Client: A loop histidine sits beside an exposed strand on my target, a YopX family protein from Staphylococcus. How does my 65-residue minibinder meet that site?

The target sequence is: MVPKFRVWETDRKAMHYTDENLVICFSDNGVDVIDHTTFSSSCMDIDNFELMQSTGLFNLDGNEIYIGDILKMKDGYTQVVFHEDNTTYGIYLEDKEGGGNPISDYSTRISLNHIKGTIEGNKYEHPHLLKE

The starting binder is: MLKARLYVLENGEWVERSREELPDDATLSDMINRGKEVARDYERAAFLVEDPAENKEYLLIIKNR

Computed backbone of the complex, before any changes:
């Protein structure tokens, strides 16, 4: 299984998905992202970026959900967040005030990989959806 | 030896197509060049290279079309 990621390039304000010519290098020192679209004599490091992994989950329209996505639910907008601290583990949908539930609470009965809600944007391209 | 696997995108899923080993001293350029070579006939491919001795992993995403 190949994990899917997307990369927000902060300086250019551009989102890159891992269906583009990128190298993602994972090591004990962190993560490096390299653009290899042209590799005749150089590749270009992306120095200022945010890495977001796909959740492996989809909304009802079949769109893949990534960490940092903003979903419109019946009760308002939520952000997809990963937690790994004290009492919370996994992927949550959280409102702007930090309240939220595990994303699995919103799965359909027919397919646990499909989440109720509409992907309206993400925290980097559409920060205003969370009124921030 | 570095462990390398080629995946190709078929029907929305990554399918492993081949495995190979690369020399321990393979550079990032070596990995990229090899990945592009083995993936040349596919629209979308991923070349996963693992270096367990250095605890490093390289995910090379290749888009040809």

Consultant: The binder's fourth strand pairs with that target strand, with backbone hydrogen bonds from binder E57, L59 and I61 to target F26, I24 and L22, respectively. The histidine, target H36, lies against I32 and K36 of the binder's helix. All structures and outcomes here come from computation, and none from experiment. Each round is compared with the parent sequence, meaning the best design so far.

Client: Might the Y58I variant be expected to bind the target more poorly?

Consultant: Yes, poorer binding is expected. Binder Y58, on the pairing strand, rests against target C25. With isoleucine, the binder cannot be placed reliably, so the new contacts are unknown. A broad ring may cover this spot better than a short, branched side chain. Y58 stays.

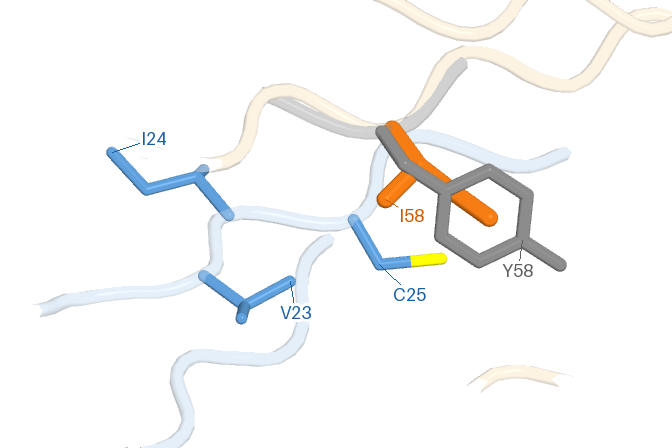
Binder Y58I near target V23, I24 and C25, with the old side chain gray, the new one orange and target residues blue. These views use one predicted model apiece and draw its polar contacts as dashes; the text follows the consensus of the predictions, so the two can differ.

Client: L59F: good idea or bad idea for binding?

Consultant: Bad idea; predicted binding drops. Binder L59 touches target F5 while its backbone pairs with target I24. The variant gives no trustworthy model of the complex, so I can only infer that a rigid ring fits this space poorly. The leucine is kept.

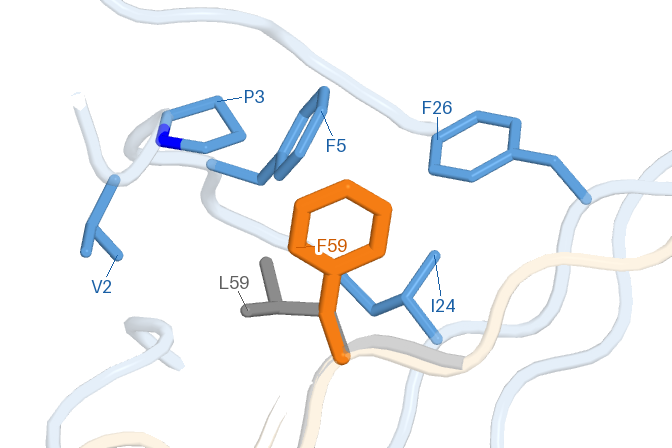
Binder L59F with target V2, P3, F5, I24 and F26.

Client: If we make K36E, do we lose affinity?

Consultant: Yes, computed affinity falls. Binder K36 lies along target H36 and hydrogen-bonds to its backbone. Glutamate is shorter, oppositely charged and unable to donate that bond, which may explain the loss, though the variant's arrangement is too uncertain to check. The lysine remains.

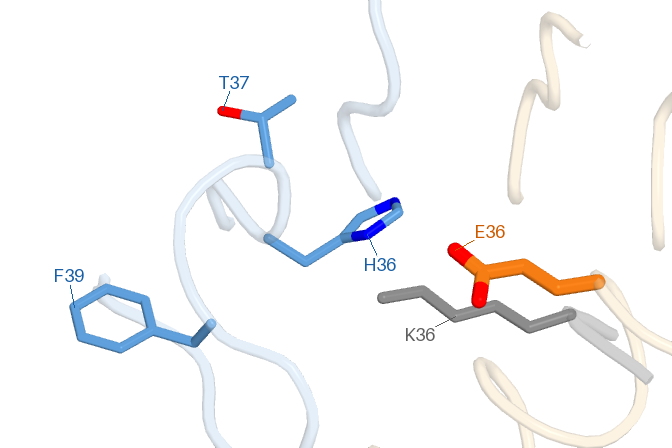
Binder K36E beside target H36, T37 and F39.

Client: Is it true that I61W would leave binding unaffected?

Consultant: No, predicted binding would rise greatly. On the pairing strand, the side chain of binder I61 meets only target T18. Tryptophan keeps that contact and the backbone bonds to target L22 and H36, and also spreads over target F5, Y17, L22 and I24. Elsewhere, binder Y7 picks up target M1. The large ring probably occupies a mostly hydrophobic hollow that isoleucine underfills. I61W enters the parent sequence.

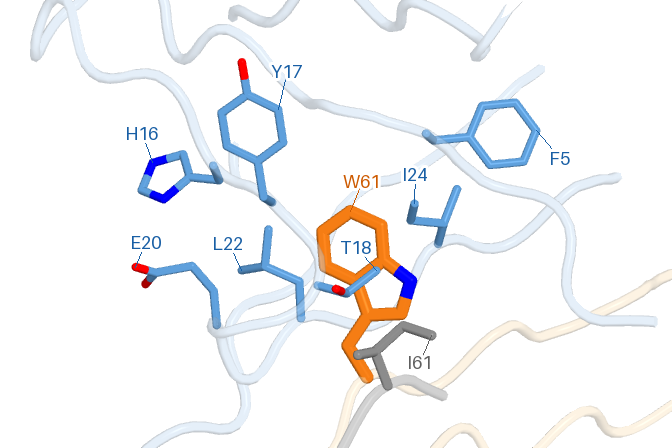
Binder I61W among target F5, Y17, T18, L22 and I24.

Client: What does L59I do to affinity for the target?

Consultant: It leaves predicted affinity about where it is. Binder residue 59 trades side-chain contact with target F5 and I24 for target P3, while its backbone bond survives. Binder W61 gains target V2 and P3, but binder Y7 and R44 lose target M1 and D19. These shifts may offset one another, and L59 stays.

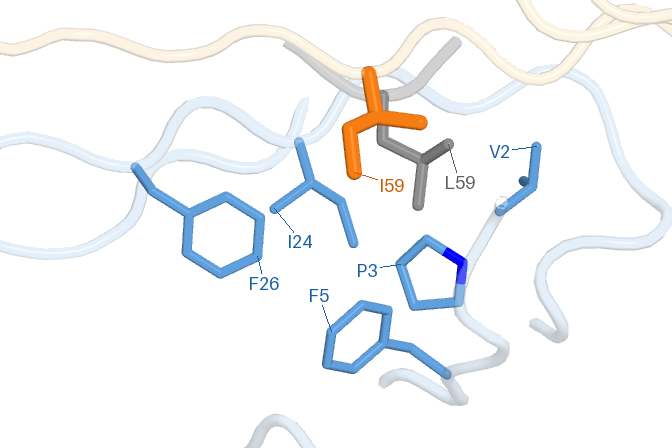
Binder L59I with target V2, P3, F5, I24 and F26.

Client: What happens to binding if we go with I32L?

Consultant: Nothing really; it's roughly unchanged in the prediction. On the helix, binder I32 touches target V23 and H36. Leucine keeps only the histidine, but binder L28 takes up contact with target V23, perhaps compensating. The replacement is not carried forward.

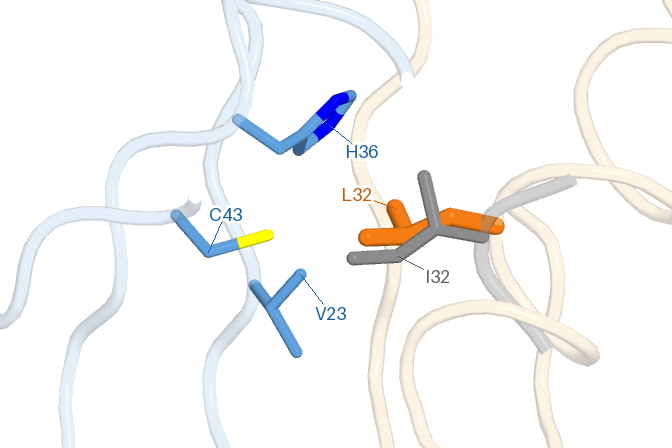
Binder I32L near target V23, H36 and C43.

Client: Might N55R be expected to bind more poorly?

Consultant: No; modelled binding is similar. Binder N55, early in the pairing strand, hydrogen-bonds to target D28. Arginine forms a salt bridge with that aspartate instead, while binder Y7 loses target M1. Charged groups give up favorable interactions with water when they pair, which could be why the bridge brings no net gain. N55 is retained.

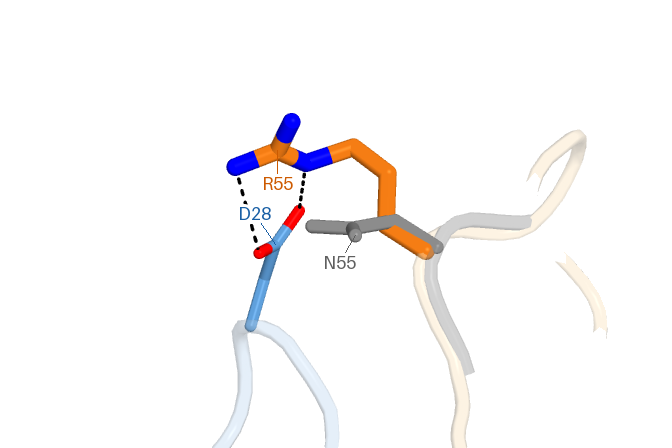
Binder N55R beside target D28.

Client: L28I: good idea or bad idea?

Consultant: Neither, really. Predicted binding holds steady. This binder helix position leans on target I34 with either side chain, suggesting that the patch accepts both hydrophobic shapes. The parent sequence keeps leucine.

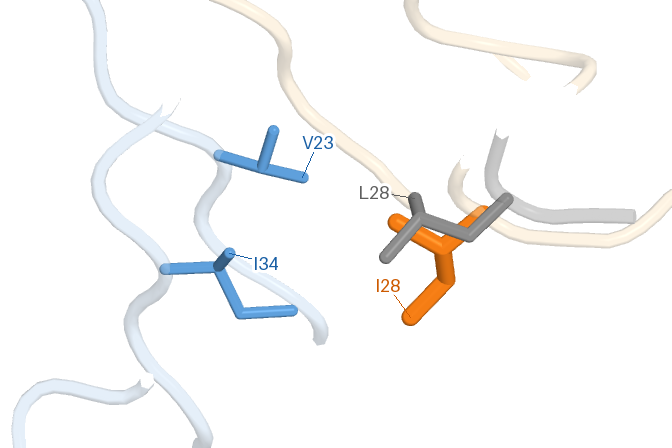
Binder L28I with target V23 and I34.

Client: If we make W61F, do we lose affinity?

Consultant: No, computed affinity is kept. Phenylalanine retains target T18 and the backbone bonds and adds target V2, but gives up tryptophan's side-chain contacts with target F5, Y17, L22 and I24. Binder L59 gains target F26, while binder Y7 and R44 release target M1 and D19. I infer that having an aromatic ring matters more than tryptophan's full reach. W61 stays in the parent sequence.

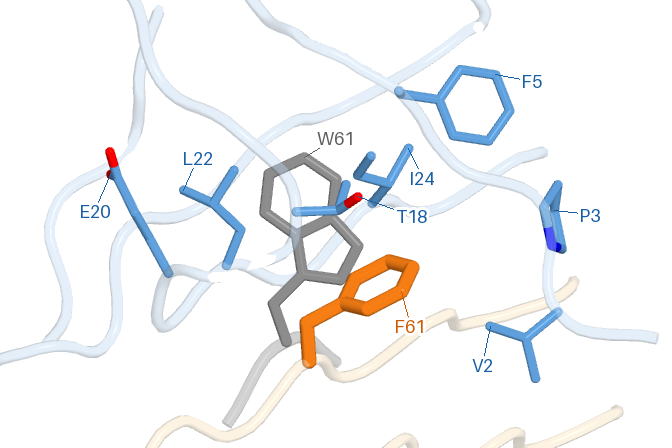
Binder W61F among target V2, F5, T18, L22 and I24.

Client: Is it true that L60F would leave binding unaffected?

Consultant: No, binding is predicted to drop. Either residue at this binder strand position touches target V23. With phenylalanine, however, binder K36 loses both its hydrogen bond and its packing with target H36, and new contacts from binder L28 and L59 apparently do not compensate. The bulkier ring may disturb how the helix sits against the histidine. L60 is kept.

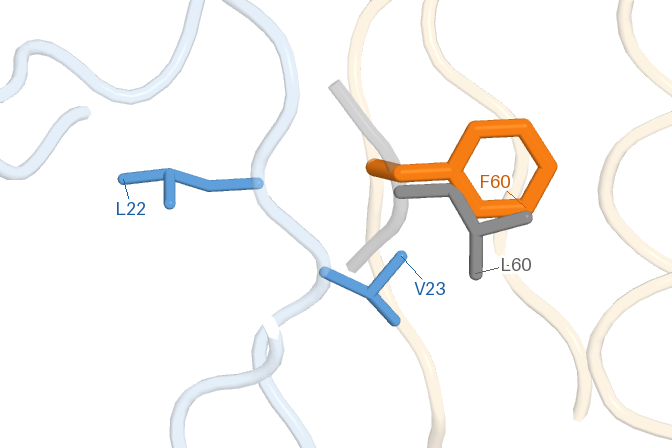
Binder L60F beside target L22 and V23.

Client: What does I62Q do to affinity?

Consultant: It reduces predicted affinity. Binder residue 62, on the same strand, only grazes target E20, N21 and H36 before and after, so its own contacts don't explain the result. Binder K36 stops resting on target H36, among other shifts. Isoleucine favors strands and may support the binder's fold in a way that polar glutamine cannot. I62 remains.

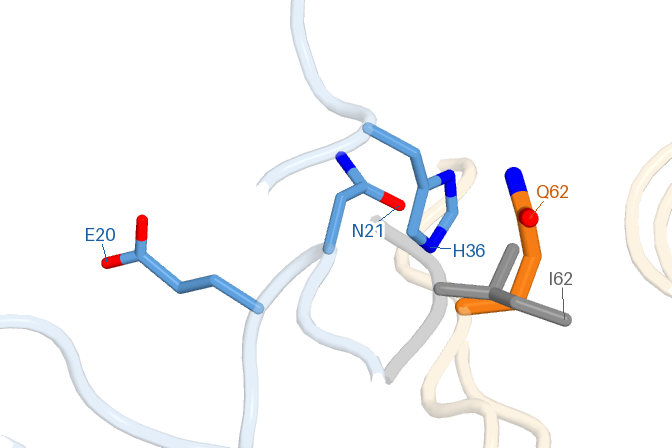
Binder I62Q near target E20, N21 and H36.

Client: What happens to binding if we go with S29L?

Consultant: Very little change is expected. Binder S29, on the helix, has no consistent partner on the target, and leucine merely brushes target S41 and C43. It probably buries too little surface to matter, and serine stays.

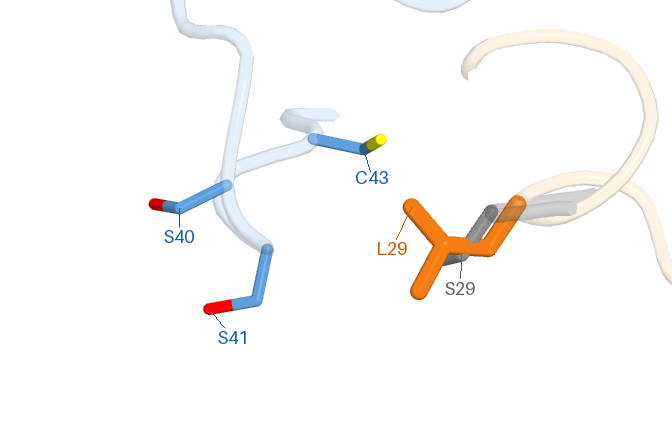
Binder S29L near target S40, S41 and C43.

Client: Might W61Y be expected to bind more poorly?

Consultant: No; it is predicted to bind better. Tyrosine keeps the backbone bonds and packing against target T18 and I24, and adds a hydrogen bond to the backbone of target P3. Side-chain contacts with target F5, Y17 and L22 disappear. The shifts elsewhere match those with phenylalanine, which lacks the hydroxyl and only equals tryptophan, so the new bond is the likely advantage. Y61 enters the parent sequence.

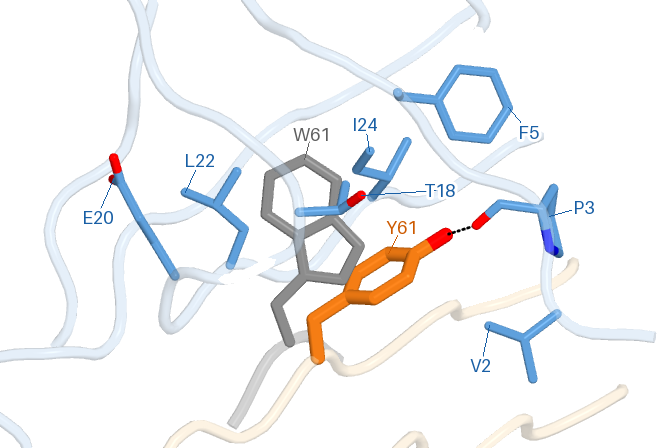
Binder W61Y among target P3, F5, T18, L22 and I24.

Client: S29M: good idea or bad idea for binding?

Consultant: Neither. Computed binding holds steady. Methionine is long and flexible, yet like serine it finds no lasting target contact from this helix position. Extra hydrophobic surface seems to offer little without a partner, so S29 is retained.

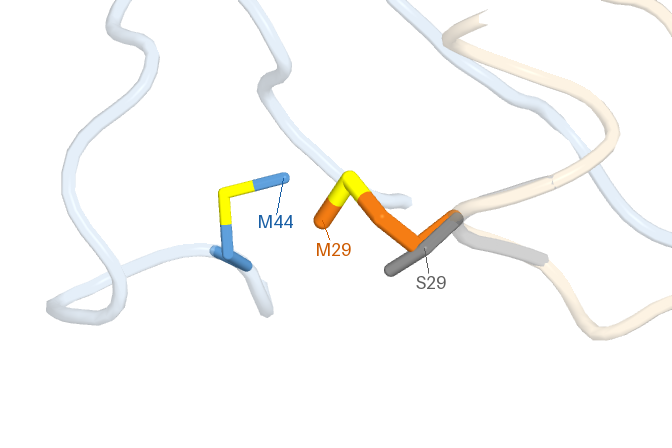
Binder S29M with target M44.

Client: If we make W14Y, do we lose affinity?

Consultant: No, affinity is expected to hold. Binder W14, on the second strand, lies against target V2, and so does tyrosine, so the smaller ring appears sufficient. Binder S29 and K63 gain contact with target F39 and E20, respectively, without evident benefit. W14 stays.

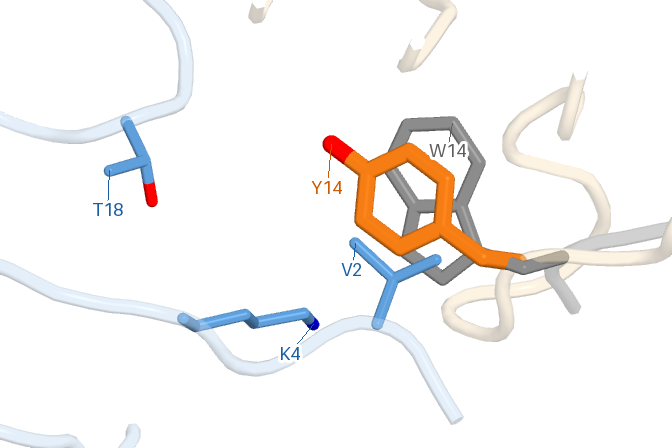
Binder W14Y near target V2, K4 and T18.

Client: Is it true that L59I, now alongside Y61, would leave binding unaffected?

Consultant: Yes, essentially unaffected in the prediction. Binder residue 59 exchanges target F26 for P3 and keeps its backbone bond to target I24, while binder Y61 gains packing against target L22. As with tryptophan at 61, either aliphatic shape seems to fit. The parent sequence keeps L59.

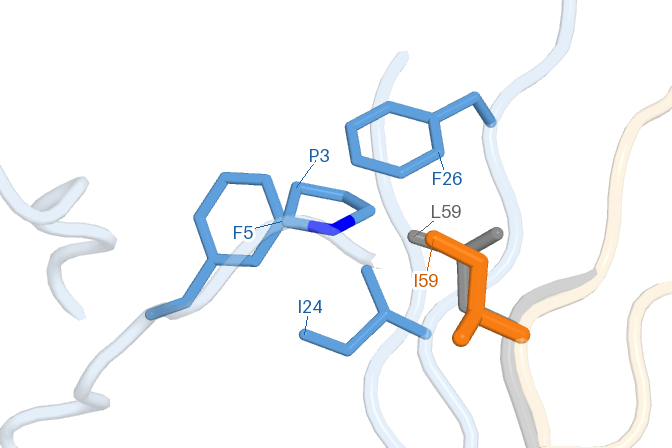
Binder L59I with target P3, F5, I24 and F26.

Client: What does E57Q do to affinity?

Consultant: It leaves modelled affinity about the same. Binder E57 pairs with target F26 through its backbone, and glutamine does likewise. That bond needs no side-chain charge, which probably explains the tolerance. The replacement is not adopted.

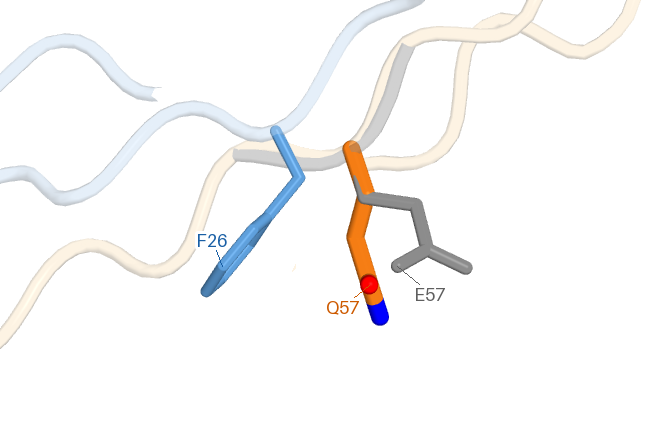
Binder E57Q beside target F26.

Client: Which design comes out best overall?

Consultant: The starting binder with the single replacement I61Y, reached by way of tryptophan. It is predicted to bind far better than the start, and its interface is modelled with confidence.

Its sequence is: MLKARLYVLENGEWVERSREELPDDATLSDMINRGKEVARDYERAAFLVEDPAENKEYLLYIKNR

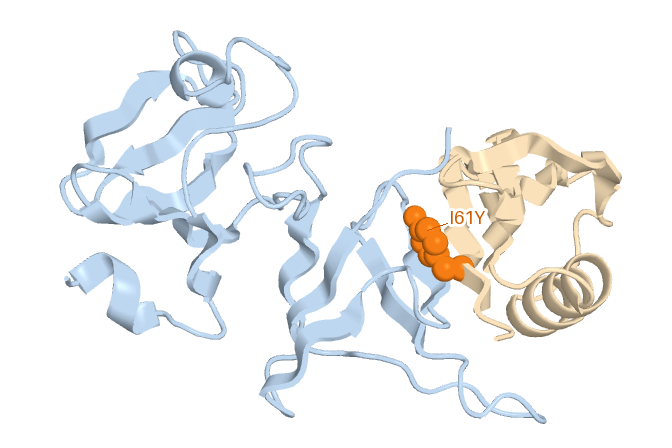
The whole final complex, with the target pale blue, the binder pale orange and the I61Y side chain as orange spheres.

Client: So what does this target want from a binder?

Consultant: The predictions favor a strand that pairs with target L22, I24 and F26 through the backbone of binder positions 61, 59 and 57. Position 61 does best with an aromatic side chain, especially tyrosine, which covers target T18 and I24 and bonds to the backbone of target P3. Nearby on the binder, they favor tyrosine at 58 against target C25, leucine or isoleucine at 59, leucine at 60 and isoleucine at 62. On the helix, they favor lysine at 36 against target H36, with leucine or isoleucine at 28 and 32 facing target I34, V23 and H36.

They argue against phenylalanine at binder 59 or 60, isoleucine at 58, glutamate at 36 and glutamine at 62. The replacements tried at binder 14, 29, 55 and 57 make little predicted difference. Added bulk appears useful only where the target has room to receive it, and more so when it brings a polar group within reach of a partner.